# Fitting a helical minibinder to a bacterial diphosphokinase

The surface this binder covers combines a leucine-rich loop with a neighbouring helix bearing a glutamate and two small alanines. It belongs to 2-amino-4-hydroxy-6-hydroxymethyldihydropteridine diphosphokinase, a folate biosynthesis enzyme, here from Gammaproteobacteria. The 63-residue binder lays two helices across it. All structures and outcomes here are computed predictions, untested by experiment.

Target sequence: MARVYVGIGSNIEPERHIRAGLATLRQRFGSLTVSTTYANPAVGFVGDDFLNLVAGFDTELPIHVVAAELRDIEAAHRQRGDGSKFTPRALDLDLLLYDELVLRADGIQVPRDEITRYAFVLRPLAEVAGNRRHPLLGITFAELWAAFDQSRELLRPVILS

Starting binder: SEEEENRYEAYLKRILGKLQVRLARFLAEGAPGEYIELLQSLIAKTKRLLRGIDERKAARAAQ

Predicted structure:
Amino acid sequence: MARVYVGIGSNIEPERHIRAGLATLRQRFGSLTVSTTYANPAVGFVGDDFLNLVAGFDTELPIHVVAAELRDIEAAHRQRGDGSKFTPRALDLDLLLYDELVLRADGIQVPRDEITRYAFVLRPLAEVAGNRRHPLLGITFAELWAAFDQSRELLRPVILS
Amino acid sequence: SEEEENRYEAYLKRILGKLQVRLARFLAEGAPGEYIELLQSLIAKTKRLLRGIDERKAARAAQ
Repeated sequence: MARVYVGIGSNIEPERHIRAGLATLRQRFGSLTVSTTYANPAVGFVGDDFLNLVAGFDTELPIHVVAAELRDIEAAHRQRGDGSKFTPRALDLDLLLYDELVLRADGIQVPRDEITRYAFVLRPLAEVAGNRRHPLLGITFAELWAAFDQSRELLRPVILS
Repeated sequence: SEEEENRYEAYLKRILGKLQVRLARFLAEGAPGEYIELLQSLIAKTKRLLRGIDERKAARAAQ
């Protein structure tokens, strides 16, 4: 059994696509631990804020099978989205972590680089995986978040009803 | 509060120490440069936060 964390994002009808994405993830992978959803103010375009969250689950599936399932779910949402010229993705599903594995091959990157780069990834990850260690850095995600420069962050929590 | 800031400062100092130990280990092991640069960046960011705390303390002491 491996513990997996997935970054979830959307800026095209984001509440609808996130709800549908979470339902599909539950169907494919079972019970999810789900973070607060965070809004980032729309940057450089008219429309909905970008919404981000993290989901965690346990699986017996190998990492390559998990990655393939995530790509398939994303593809299904692209066919249903409105195809905005500024962002073609109605639902982004990024594999962030697979246990403590370090792997950069076959289009897979765990631990994902964005974890240390963006508050919209790290904030929700630290919420649901705060006591877990970053496999390369050796500190916990809660510690990593505490050392993140939060003075410029504009993330706000959103309730999905 | 000043007590909460003192606890946060102590926490950041412990984090800084952990990162510095990890960096030294990676350098000794010849880890990929990308991982070295990541640790150096996080160390620099942690030091900036600690300097910010020191500056706020200095400003309060000057009042």

Each trial makes one substitution in the parent, meaning the best binder so far, and is judged against it.

Trial 1. I15, in the binder's first helix, rests against target E143. Does I15H compromise recognition? Prediction: yes, severely. The variant has no reliable binding pose, perhaps because a polar ring is a poor replacement for a compact hydrocarbon side chain.

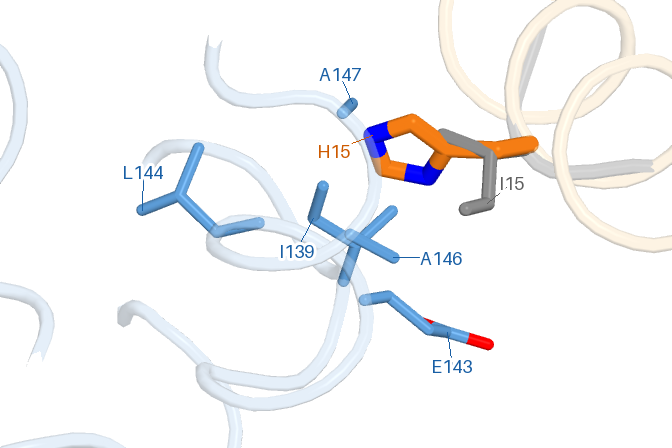
I15H overlaid on the parent's pose near target I139, E143, L144, A146 and A147, with the old side chain gray, the new one orange and target residues blue. Each close-up shows one of several predicted models, with close polar atoms joined by dashes; the text follows the consensus of the predictions, so the two can differ.

Trial 2. Binder R22, in the first helix, hydrogen-bonds to the backbone of target P135 and L136 and touches L137. Does R22W confer better recognition? Prediction: no, recognition is far worse. No dependable complex emerges, plausibly because tryptophan cannot reproduce arginine's hydrogen bonds to the loop.

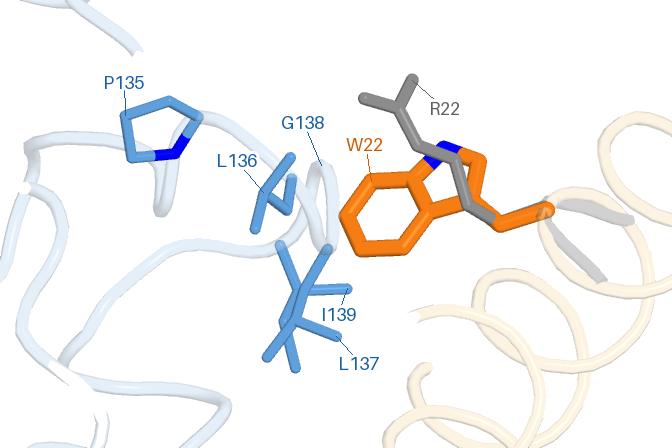
R22W overlaid on the parent's pose beside target P135 through I139.

Trial 3. Binder L12, in the first helix, lies against target A147. How does L12F affect binding? Prediction: very unfavourably. The binder's placement becomes uncertain, suggesting that there is too little room for a ring against the target helix.

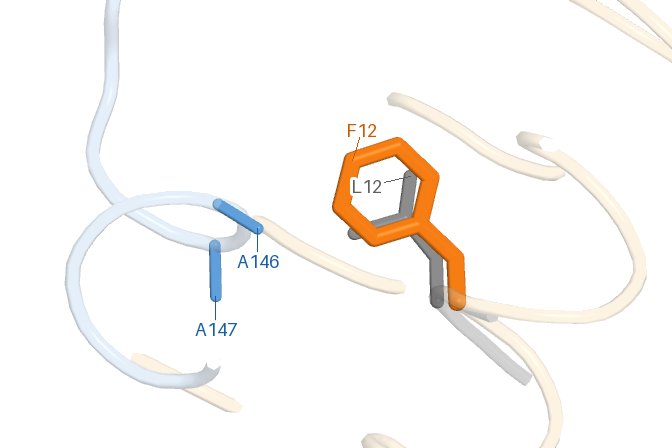
L12F beside target A146 and A147.

Trial 4. Binder L49 reaches target A147 from the second helix. Would L49V help or hurt the interaction? Prediction: neither, really. Valine touches target D149 instead, so a smaller nonpolar residue seems adequate. The parent keeps its leucine.

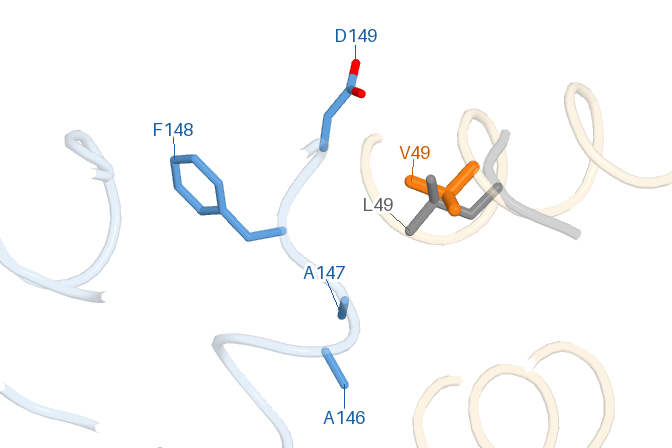
L49V beside target A146 through D149.

Trial 5. L49F puts an aromatic ring in place of that same leucine at target A147. Does the variant hold on more tightly? Prediction: seemingly not; its grip loosens greatly. It has no convincing pose, and the rigid ring may be too bulky for this spot.

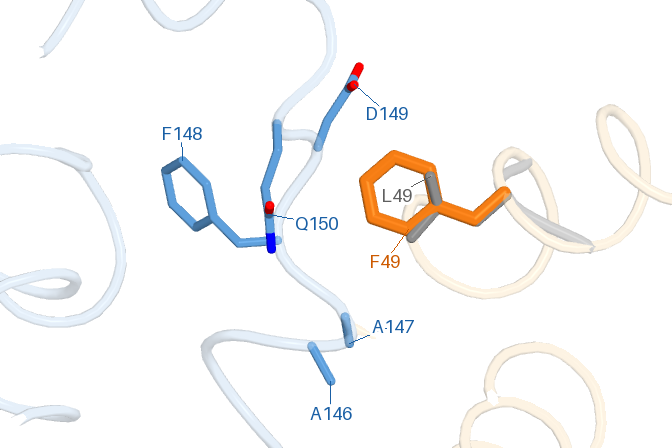
L49F overlaid on the parent's pose near target A146 through Q150.

Trial 6. Binder L39, in the second helix, contacts target L137. Does L39Q improve affinity? Prediction: no, affinity drops steeply. The binder cannot be placed with confidence. Glutamine keeps much of leucine's bulk while bringing a polar amide to a greasy loop, probably a poor combination.

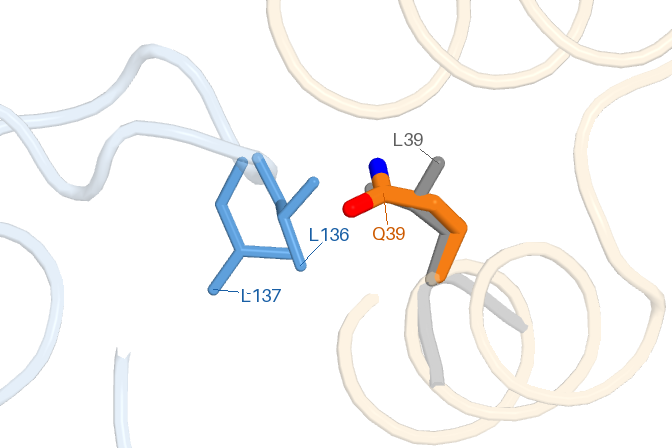
L39Q overlaid on the parent's pose near target L136 and L137.

Trial 7. L49R gives the binder a positive charge where leucine meets target A147. Does it compromise recognition? Prediction: yes, badly. Despite the nearby negative charge of target D149, no clear binding mode results. Like phenylalanine, arginine may simply be too large.

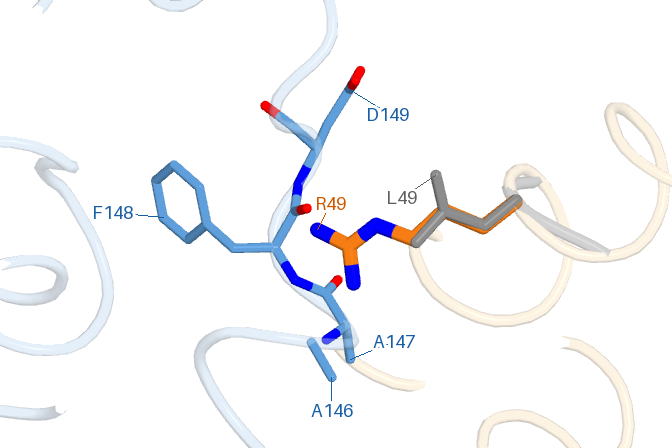
L49R overlaid on the parent's pose near target A146 through D149.

Trial 8. Binder E34, in the second helix, sits close to the like charge of target D113. Does E34A confer improved recognition? Prediction: no, recognition worsens sharply. Removing an apparent repulsion leaves no trustworthy pose, a result the contacts do not explain.

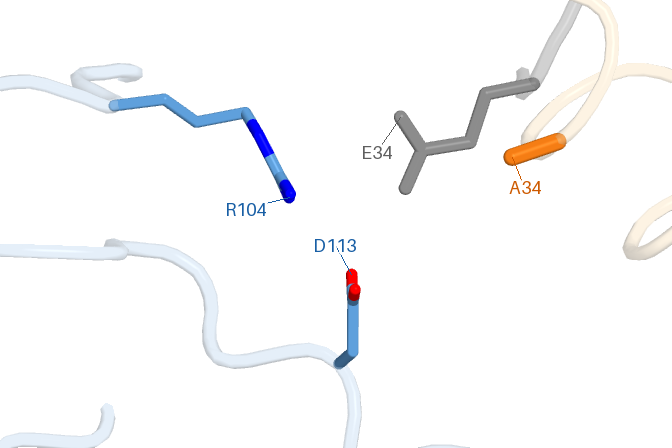
E34A with target R104 and D113.

Trial 9. L39A trims the binder leucine that leans on target L137. What is its effect on binding? Prediction: highly favourable. Alanine only grazes L137. Since glutamine fares poorly here, small size may be what counts, perhaps letting the helix settle more comfortably against the loop. L39A is carried forward.

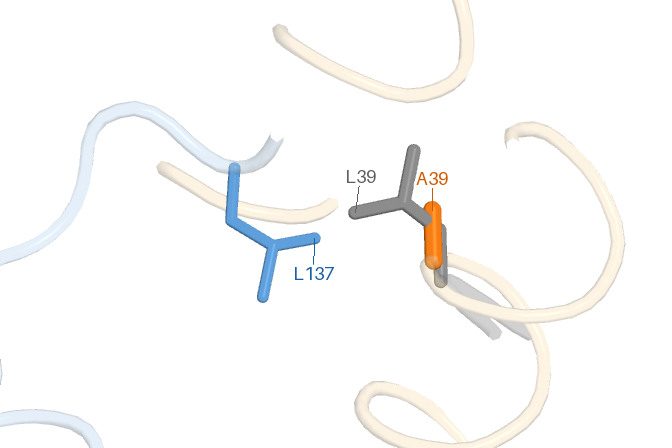
L39A beside target L137.

Trial 10. Binder R25, in the first helix, makes no lasting contact with the target. Would R25E help or hurt? Prediction: it helps a great deal. Glutamate makes no lasting contact either, so the interface offers no direct explanation, though the binder's altered charge balance might contribute. R25E joins L39A in the parent.

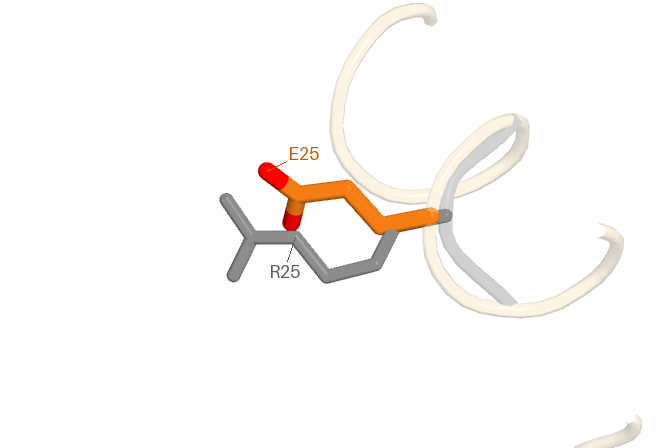
R25E, with no target residue close enough to be drawn.

Trial 11. Binder L38, in the second helix, nestles against target T116 and L137. Does the L38Y variant hold on more tightly? Prediction: seemingly not; its grip is much looser. Tyrosine keeps both contacts, adds target L136 and hydrogen-bonds to T116. Elsewhere, binder Y8 moves from target A146 to A147 and F148, and binder Y11 loses target E143. The larger ring may gain locally while disturbing the overall fit.

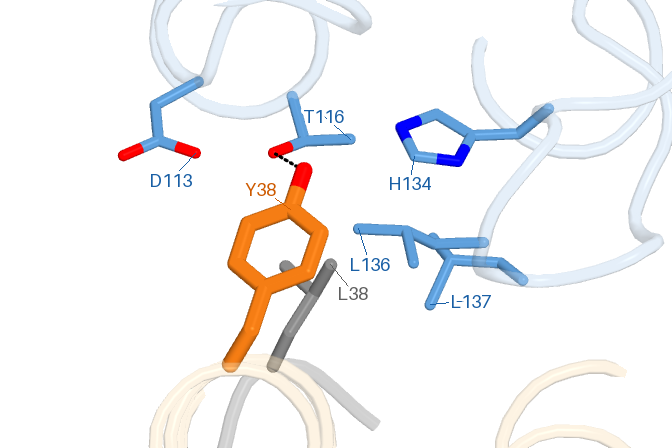
L38Y among target D113, T116, H134, L136 and L137.

Trial 12. I15M replaces the binder's branched isoleucine, next to target E143, with a longer, flexible chain. Does it improve affinity? Prediction: no, affinity falls a long way. Methionine reaches target I139, L144 and A147 as well as E143. However, binder Y8 again leaves target A146 for A147 and F148, while binder L38 trades target T116 for L136. Together with I15H, this suggests that isoleucine's shape helps seat the binder.

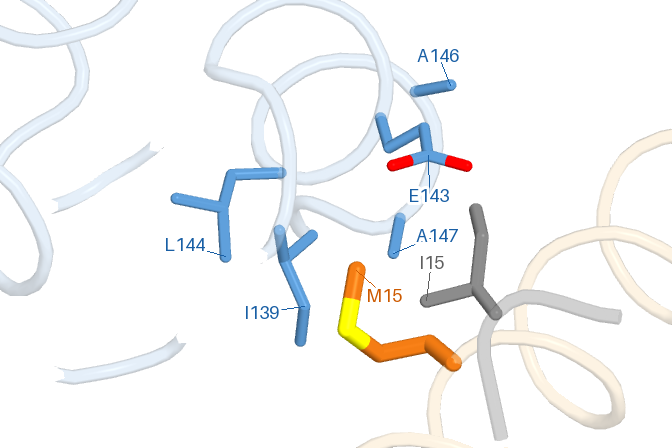
I15M among target I139, E143, L144, A146 and A147.

Trial 13. Binder L42, in the second helix, touches target L137 and L144. Does L42V compromise recognition? Prediction: no, recognition improves. Valine keeps L144 and exchanges L137 for target T116. Binder L19 gains target L137, binder L38 gains target L136, and binder K45 hydrogen-bonds to the backbone of T116. The shorter side chain probably lets its neighbours draw closer. L42V is carried forward.

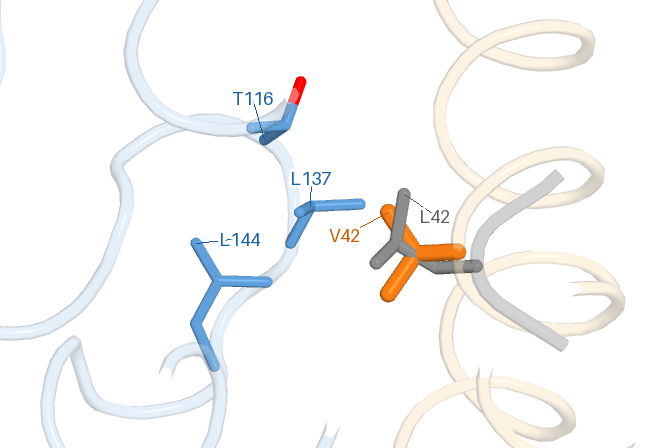
L42V with target T116, L137 and L144.

Trial 14. Binder Y11, in the first helix, lies across target E143 and A146. Does Y11E confer better recognition? Prediction: no, recognition is essentially unaffected. Glutamate just brushes A146, which suggests that the ring's packing contributes little. The parent keeps tyrosine.

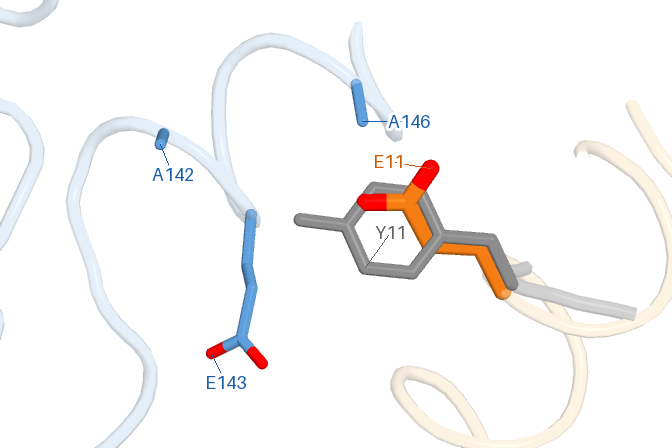
Y11E beside target A142, E143 and A146.

Trial 15. In the current parent, L49 touches target A147 and D149. What does L49M do to binding? Prediction: the effect is about neutral. Methionine retains D149, while binder T46 picks up A147. Like valine, it seems to fit because it is nonpolar and not too bulky. The parent is unchanged.

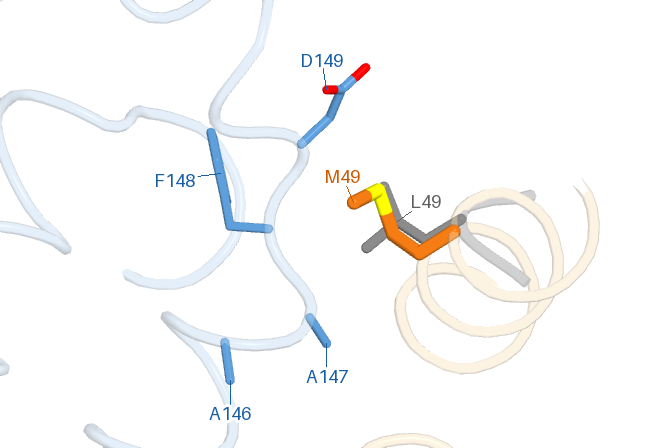
L49M beside target A146 through D149.

Trial 16. Y11R puts a positive charge where the binder's tyrosine meets target E143 and A146. Would it help or hurt? Prediction: neither, really. Arginine contacts A146 but forms no salt bridge with E143. This position appears to tolerate either charge, and tyrosine stays.

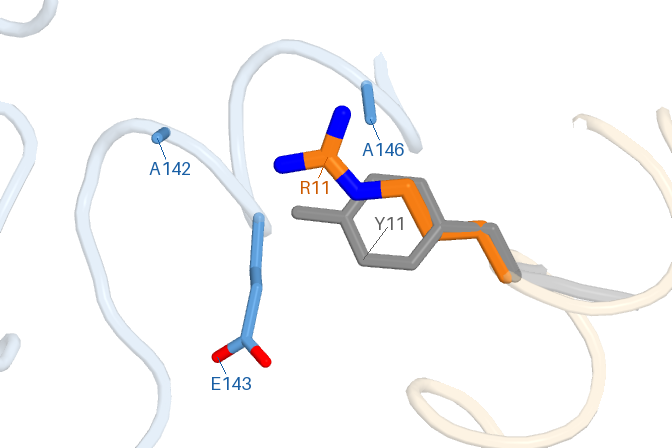
Y11R beside target A142, E143 and A146.

Trial 17. Binder R22 now hydrogen-bonds to the backbone of target L136 and rests on L137. Does R22W, made in this parent, hold on more tightly? Prediction: seemingly not; its grip weakens drastically. Once again there is no reliable pose, reinforcing the inference that arginine anchors the binder to the loop.

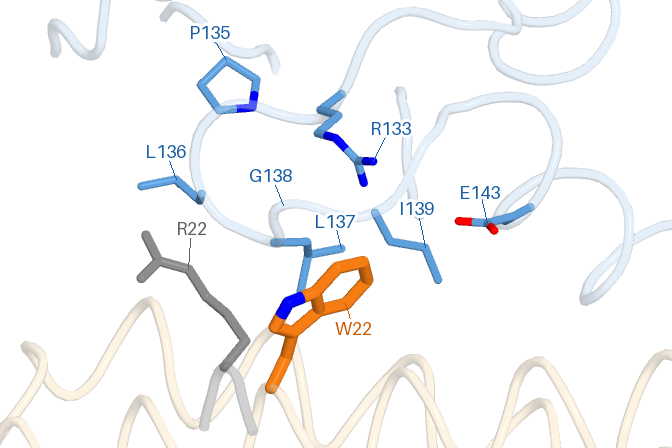
R22W with target R133, P135 through I139, and E143.

The best design carries R25E, L39A and L42V. It is predicted to bind far better than the start, with a confidently modelled interface.

Final binder: SEEEENRYEAYLKRILGKLQVRLAEFLAEGAPGEYIELAQSVIAKTKRLLRGIDERKAARAAQ

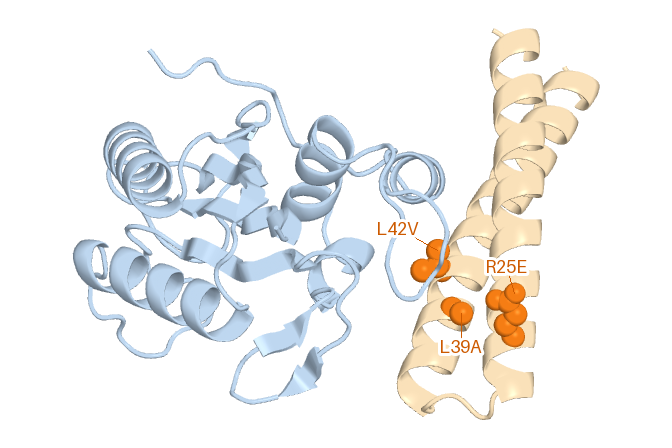
The final complex, with the target pale blue, the binder pale orange and side chains that differ from the start as orange spheres.

What does this target want from a binder? Along the first helix, the predictions favour aliphatic L12 and I15 against target A147 and E143, and R22 donating a hydrogen bond to the loop backbone. They disfavour the rings tried at all three positions, as well as methionine at 15. Binder Y8 hydrogen-bonds to the backbone of target A146 and binder K18 forms a salt bridge with target E143, though neither is varied here. Position 11 is permissive.

Along the second helix, the predictions favour modest nonpolar side chains facing target T116, L136, L137 and L144: leucine over tyrosine at binder position 38, alanine over leucine or glutamine at 39, and valine over leucine at 42. Position 49 accepts leucine, valine or methionine, but not phenylalanine or arginine. Glutamate is preferred at 25 and 34, for reasons the contacts leave open. Above all, the predictions argue against adding bulk just to gain contacts, since on this surface a smaller side chain can give the better modelled fit.